# Minibinder mutations against a Martelella Tat pathway signal sequence domain protein

The surface covered by the binder was a patch of strands and loops, with greasy side chains, accessible backbone and a few acidic residues. It belonged to a Tat pathway signal sequence domain protein from Martelella, of which the sequence below may be one domain. All structures and binding effects described here were computed, and none were measured.

Target sequence: MRQVIAVATAVNLLAGTAFAEVETTAKTVVQAKAVIALELNAAATTEKGCKLTFVVENGLTTPITSLKAEVALFNADGVVDRMTMLDFLDLPVGKRRVRQFELPGAPCESLSGLLLNDVKVCEGGGDQCAALIETRSKASIGFDG

Starting binder, 77 residues: MPYGYSLAGMRERMKRLAEEGREEELRRLFRERVAALEEWERNPYPGFSESMQRKIKRYYRRQARRLREAFAEILAA

Predicted structure:
Amino acid sequence: MRQVIAVATAVNLLAGTAFAEVETTAKTVVQAKAVIALELNAAATTEKGCKLTFVVENGLTTPITSLKAEVALFNADGVVDRMTMLDFLDLPVGKRRVRQFELPGAPCESLSGLLLNDVKVCEGGGDQCAALIETRSKASIGFDG
Amino acid sequence: MPYGYSLAGMRERMKRLAEEGREEELRRLFRERVAALEEWERNPYPGFSESMQRKIKRYYRRQARRLREAFAEILAA
């Protein structure tokens, strides 16, 4: 019976079908414990441009007193065309903050994605701060790290 | 609301074409977008640092993979 090989990520008997993707499910569970979470929660076009709303959470055991990140912007065609600096301010231990940024000059429909390029400032996050950041998006614009 | 050719926008467009029974258009949209993403993965990005160039290329590779996954899910539905 193949019920034991259900793709519920159980390390079980495989009936001759190799599923290389099974291991990605285990990594997904581990990723749910990411340390600094940067979530693009919403993107709304305004008269001035595109307003991005982030929900940010410090899952570290130390406070972050300043977090500034450089983000690459991908245009509507999917081509990377500019960079911006986002200042997330301070993030107390275990605290969630909502931060909004207005990108001037073009509507949100002109963006197809965001990519975390570099962490320029991470006071309190240590030498490996960039590696401790997990990005995600609930908006129509993706946010990768 | 889908934005350009983002993954979310592509998923919505492909899903709509499938629901409308427009399979040839669905497959053409998918093929053309994957080809563009794979081309951009191979592009040089001389204005960016080496580490950033690697991140940009990885971004495009990841988007192509995600688009293939979305396409397969839509066909299976």

The binder had three helices and met the target through its loops and its second and third helices. A script made each candidate by mutating the incumbent, the best binder so far, and the two were then compared.

## Candidate 1: Trp40Phe

With Trp40Phe, the binder was predicted to bind better. In the second helix, tryptophan had rested against Asp77, Gly78 and Val79 of a target loop. Phenylalanine kept Gly78 and Val79 but no longer touched Asp77, so a smaller, wholly nonpolar ring may have suited this loop better. This candidate became the incumbent.

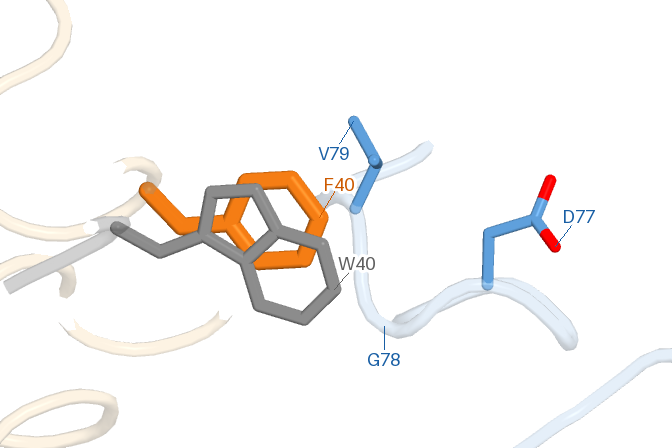
Trp40Phe beside target Asp77, Gly78 and Val79, with the old side chain gray, the new one orange and target residues blue. These views use one predicted model apiece and draw its polar contacts as dashes; the description keeps to bonds found in a majority of the models.

## Candidate 2: Ser6Val, Phe40Pro, Gln63Asn

Ser6Val, Phe40Pro and Gln63Asn made predicted binding far weaker. Binder Ser6 had touched target Ser112, Phe40 had covered target Gly78 and Val79, and Gln63 had grazed target Asp144. The model could not place the mutant reliably. Proline removes the ring and tends to break helices, making it a suspect, though it was not tested alone.

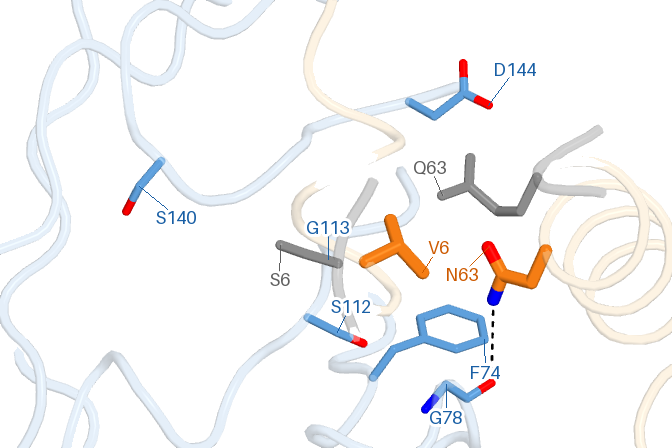
Ser6Val and Gln63Asn with target Phe74, Ser112, Ser140 and Asp144.

## Candidate 3: Tyr3Met, Lys55Arg, Arg66His

The candidate carrying Tyr3Met, Lys55Arg and Arg66His was much less likely to bind, by the model. Binder Tyr3 had lain against target Cys108, Glu109, Ser140 and Ile141. In the third helix, Lys55 had hydrogen-bonded to the target backbone at Leu116 and Asn117, and Arg66 had formed a salt bridge with target Asp144. Histidine, shorter and usually neutral, would be a poor substitute in that bridge, but no dependable complex emerged to show what mattered.

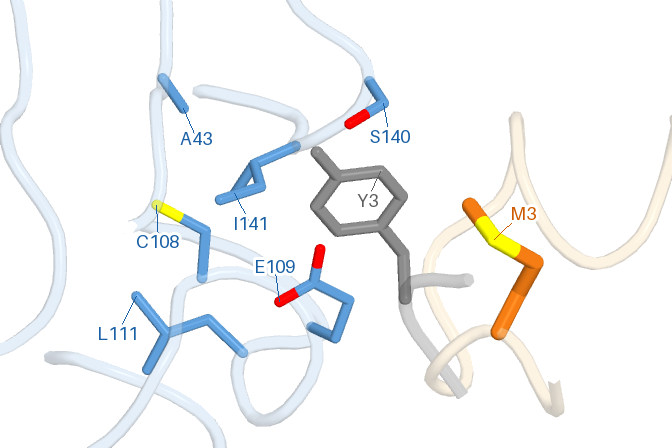
Tyr3Met with target Cys108, Glu109, Ser140 and Ile141.

## Candidate 4: Arg33Gln, Phe48Trp, Lys55Arg

Arg33Gln, Phe48Trp and Lys55Arg gave what was expected to be a far weaker binder. Binder Arg33, in the second helix, had hydrogen-bonded to the backbone of target Asp77, and loop residue Phe48 had nestled against target Val80 and Met83. Shorter reach at 33, or extra bulk at 48 or 55, might have spoiled the fit, but the mutant's position remained uncertain.

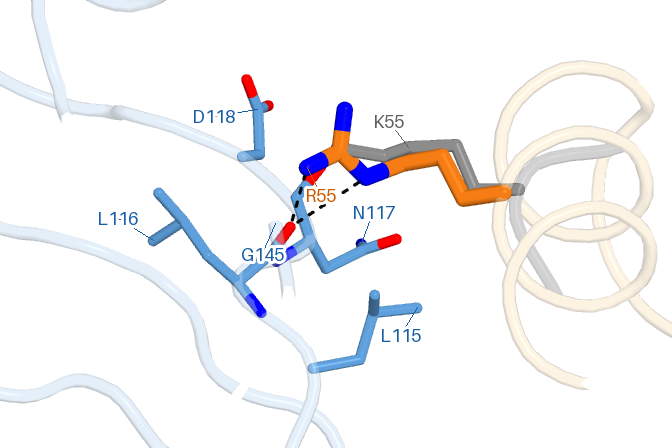
Lys55Arg with target Leu115, Leu116, Asn117 and Asp118.

## Candidate 5: Tyr3His, Ser6Thr, Ala8Met

After Tyr3His, Ser6Thr and Ala8Met, the design was predicted to bind much worse. All three altered the binder's N-terminal segment, which had lain along target Glu109, Ser112 and Ser140. Larger side chains at 6 and 8 may have crowded it, although the model offered no trustworthy arrangement to check.

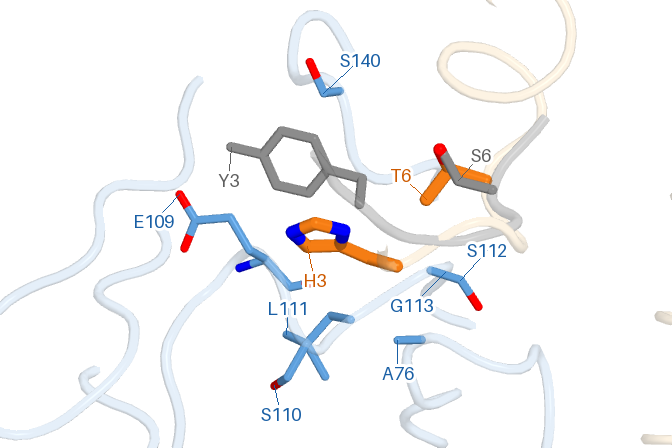
Tyr3His and Ser6Thr, laid onto the incumbent's pose, near target Glu109, Ser112 and Ser140.

## Candidate 6: Ile56Leu

Ile56Leu weakened predicted binding. This third-helix side chain switched from target Val80 to Phe74. Binder Lys55 and Tyr60 lost their hydrogen bonds to the target backbone at Leu116 and Val80 respectively, and binder Tyr5 left target Asp77. Moving a branch point, with no change in size, apparently unsettled the surrounding contacts.

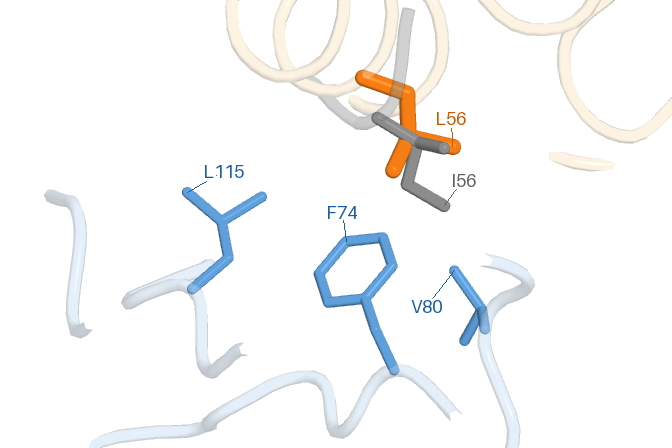
Ile56Leu among target Phe74, Val80 and Leu115.

## Candidate 7: Arg33Phe, Lys55Ala, Tyr59Phe

Predicted binding was far weaker with Arg33Phe, Lys55Ala and Tyr59Phe. The first two removed side chains that had hydrogen-bonded to the target backbone. The third took the hydroxyl from a ring that had pressed against target Phe74, Leu115 and Asp144. The model found no convincing fit, and the three polar losses could not be separated.

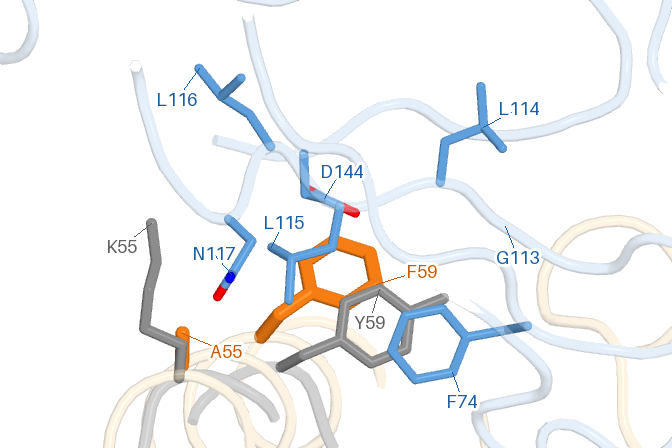
Tyr59Phe and Lys55Ala, superimposed on the incumbent's pose, with target Phe74, Leu115, Asn117 and Asp144.

## Candidate 8: Ala18Leu, Met52Phe, Ile56Leu

Together, Ala18Leu, Met52Phe and Ile56Leu made the design more likely to bind, by the model. In the third helix, Met52 had touched target Met83 and Asn117, and phenylalanine also reached Ala72 and Val80. Binder Leu56 now met both target Phe74 and Val80, while position 18 stayed out of contact. Binder Tyr3 gained a backbone hydrogen bond with target Glu109, though Tyr5, Phe40 and Tyr45 lost some packing.

Since Ile56Leu alone had been unfavorable, the gain probably depended on its companions, most plausibly the ring at 52 filling out the hydrophobic patch. All three mutations were carried forward.

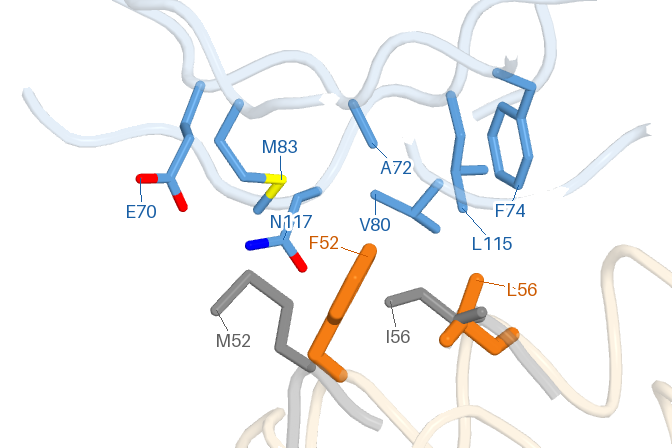
Met52Phe and Ile56Leu with target Ala72, Phe74, Val80, Met83 and Asn117.

## Candidate 9: Ala8Arg, Arg33Tyr, Phe40His

This combination of Ala8Arg, Arg33Tyr and Phe40His was predicted to bind far worse. Binder position 8 still touched target Ser140, but Tyr33 lost the arginine's bond to the backbone of target Asp77. His40 bonded to that backbone instead, giving up phenylalanine's packing on target Val79. Binder Gln63 also lost a hydrogen bond to target Asp144, and new packing by Tyr5, Tyr45 and Tyr60 apparently did not compensate.

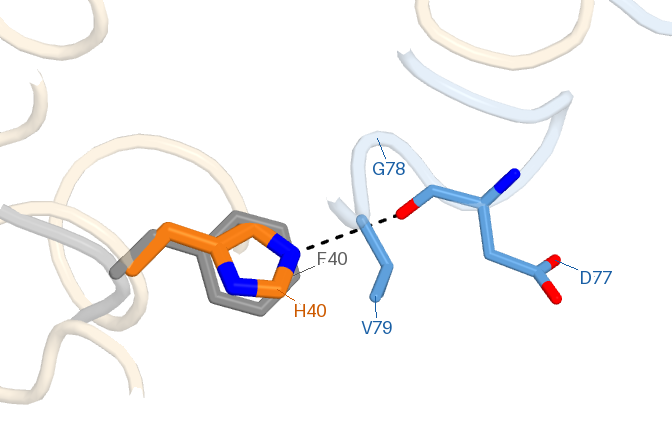
Phe40His beside target Asp77, Gly78 and Val79.

## Candidate 10: Tyr5Glu, Phe52Val, Tyr59Leu

Tyr5Glu, Phe52Val and Tyr59Leu left the design much less likely to bind, by the model, with no well-defined complex. Binder Tyr5 had paired its backbone with that of target Ala76, and the rings at 52 and 59 had covered the target's hydrophobic patch. Smaller side chains may have left that patch poorly filled.

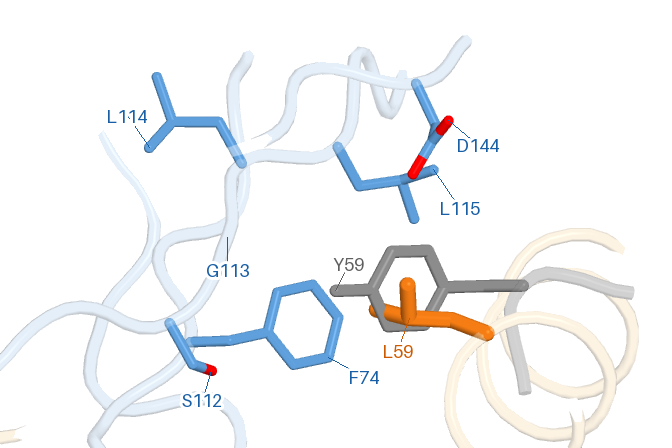
Tyr59Leu with target Phe74, Leu115 and Asp144.

## Candidate 11: Tyr59Asp

Tyr59Asp was expected to be a far weaker binder, and the model could not settle on how it sat. Aspartate removed the ring that had covered target Phe74 and Leu115 and would put a negative charge near target Asp144. This single mutation showed that position 59 mattered, without distinguishing lost packing from repulsion.

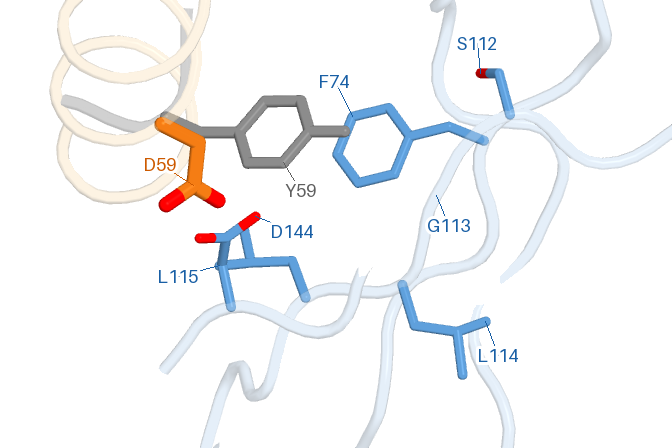
Tyr59Asp, laid onto the incumbent's pose, near target Phe74, Leu115 and Asp144.

## Candidate 12: Lys15Arg

Lys15Arg left predicted binding about the same. This first-helix position kept its positive charge and had no lasting target contact in either form. The incumbent stayed.

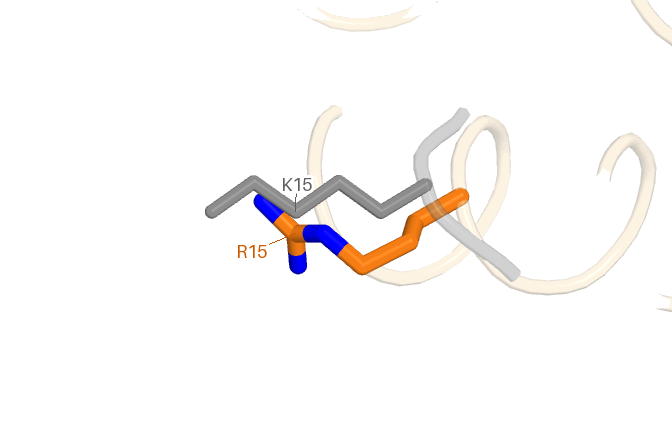
Lys15Arg, with no target residue close enough to draw.

## Candidate 13: Leu56Val, Arg62Ile, Arg66Lys

With Leu56Val, Arg62Ile and Arg66Lys, predicted binding became far weaker. The shorter valine left target Phe74 and Val80 and only brushed Leu115. Uncharged Ile62 lost the salt bridge to target Asp144, while Lys66 preserved its own. Binder Phe48 and Phe52 lost target Val80 and Ala72 respectively, though Tyr45 gained contacts with target Val80. Both poorer packing and the missing bridge may have contributed.

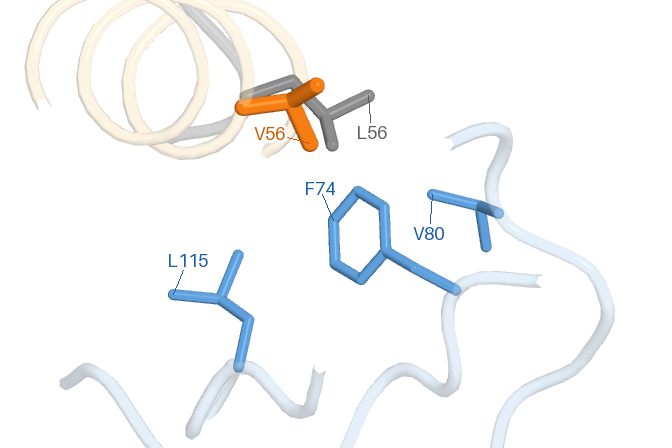
Leu56Val among target Phe74, Val80 and Leu115.

## Candidate 14: Arg33Gln, Leu56Phe, Arg62Lys

The design bearing Arg33Gln, Leu56Phe and Arg62Lys was predicted to bind much worse. Phenylalanine may have overfilled leucine's place against target Phe74 and Val80, or the shorter residues at 33 and 62 may have missed target Asp77 and Asp144. The predicted placement was too doubtful to decide.

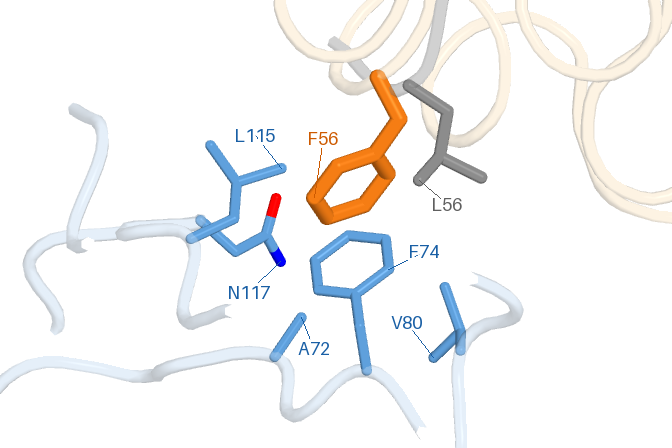
Leu56Phe, superimposed on the incumbent's pose, with target Ala72, Phe74, Val80 and Leu115.

## Candidate 15: Leu7Ile, Arg16Ala, Ile74Val

Leu7Ile, Arg16Ala and Ile74Val produced what was expected to be a stronger binder. None of these first- and third-helix positions held steady contact with the target, before or after. However, binder Tyr3 released target Cys108 and Glu109, and Tyr5 took over the Glu109 backbone bond and packed against target Ala76. Binder Ser6 gained a hydrogen bond to the backbone of target Ser140. The effect was presumably indirect, through a reseated N-terminal loop, and this candidate became the incumbent.

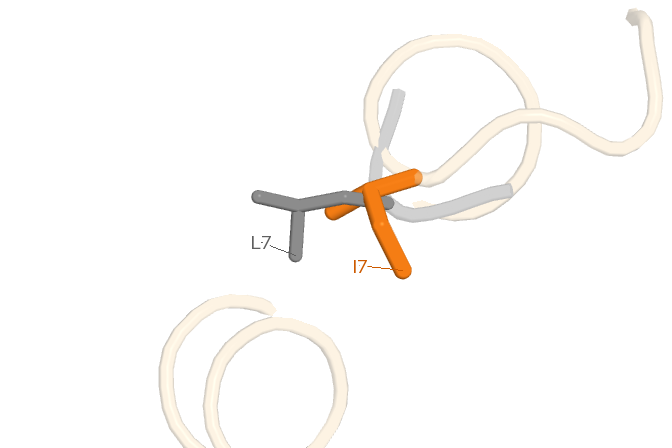
Leu7Ile, with no target residue near enough to show.

## Candidate 16: Glu23Leu

Glu23Leu was less likely to bind, by the model. Neither side chain at this second-helix position stayed in touch with the target, so the contacts did not explain the result.

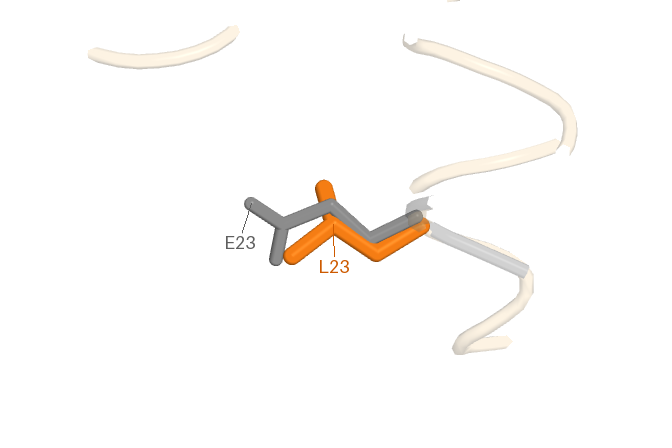
Glu23Leu, with no target residue within drawing range.

## Candidate 17: Leu75Glu

For Leu75Glu, predicted binding was essentially unchanged. The new charge sat at the end of the third helix, where neither residue engaged the target. The mutation was not kept.

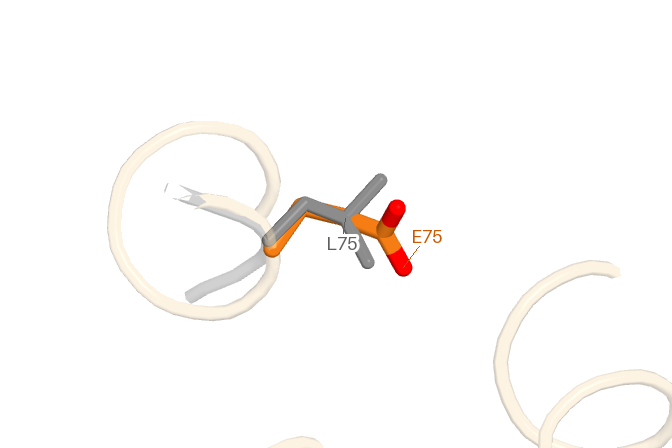
Leu75Glu, with no target residue close enough to appear.

## Candidate 18: Arg33Met, Tyr60Glu, Gln63Met

Arg33Met, Tyr60Glu and Gln63Met made the design far less likely to bind, by the model, and left its orientation unresolved. Binder Arg33 had by now bonded to the backbone of target Ala76, which methionine's side chain could not do. Binder Tyr60 had packed against target Phe74 and Gly78 and hydrogen-bonded to the Gly78 backbone, a double role ill suited to glutamate. Gln63 had made only glancing contact.

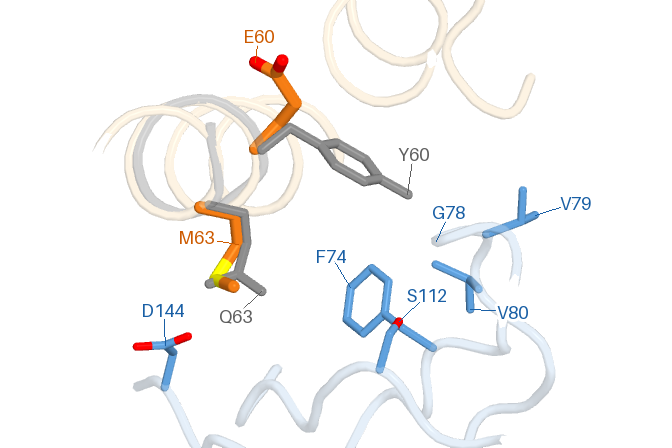
Tyr60Glu and Gln63Met, laid onto the incumbent's pose, with target Phe74, Gly78, Ser112 and Asp144.

## The final design and the target's preferences

Candidate 15 was best overall, predicted to bind far better than the start and with a confidently modelled interface. It carried Leu7Ile, Arg16Ala, Ala18Leu, Trp40Phe, Met52Phe, Ile56Leu and Ile74Val.

Final sequence: MPYGYSIAGMRERMKALLEEGREEELRRLFRERVAALEEFERNPYPGFSESFQRKLKRYYRRQARRLREAFAEVLAA

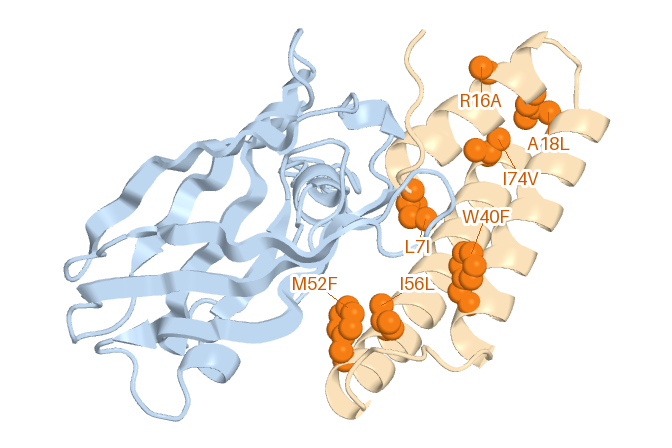
The final complex, with the target pale blue, the binder pale orange and side chains differing from the start as orange spheres.

The predictions favored hydrophobic, largely aromatic cover for target Ala72, Phe74, Val80, Met83 and Leu115, supplied by binder Phe48, Phe52, Leu56, Tyr59 and Tyr60. Leucine at 56 was favored only alongside Phe52 and Leu18. Against target Gly78 and Val79, phenylalanine at 40 was preferred to tryptophan.

Around this core, the favored design offered long hydrogen-bond donors to the target backbone, with Arg33 reaching Ala76 and Lys55 reaching Asn117. Binder Arg62 and Arg66 supplied positive charge to target Asp144, while Tyr5 and Ser6 fastened the N-terminal loop to target Glu109 and Ser140.

The clearest thing to avoid was aspartate at 59. The predictions also disfavored combinations that removed core rings, replaced Arg33 or Lys55, or gave up a salt bridge to Asp144, although those mutations were never tested singly.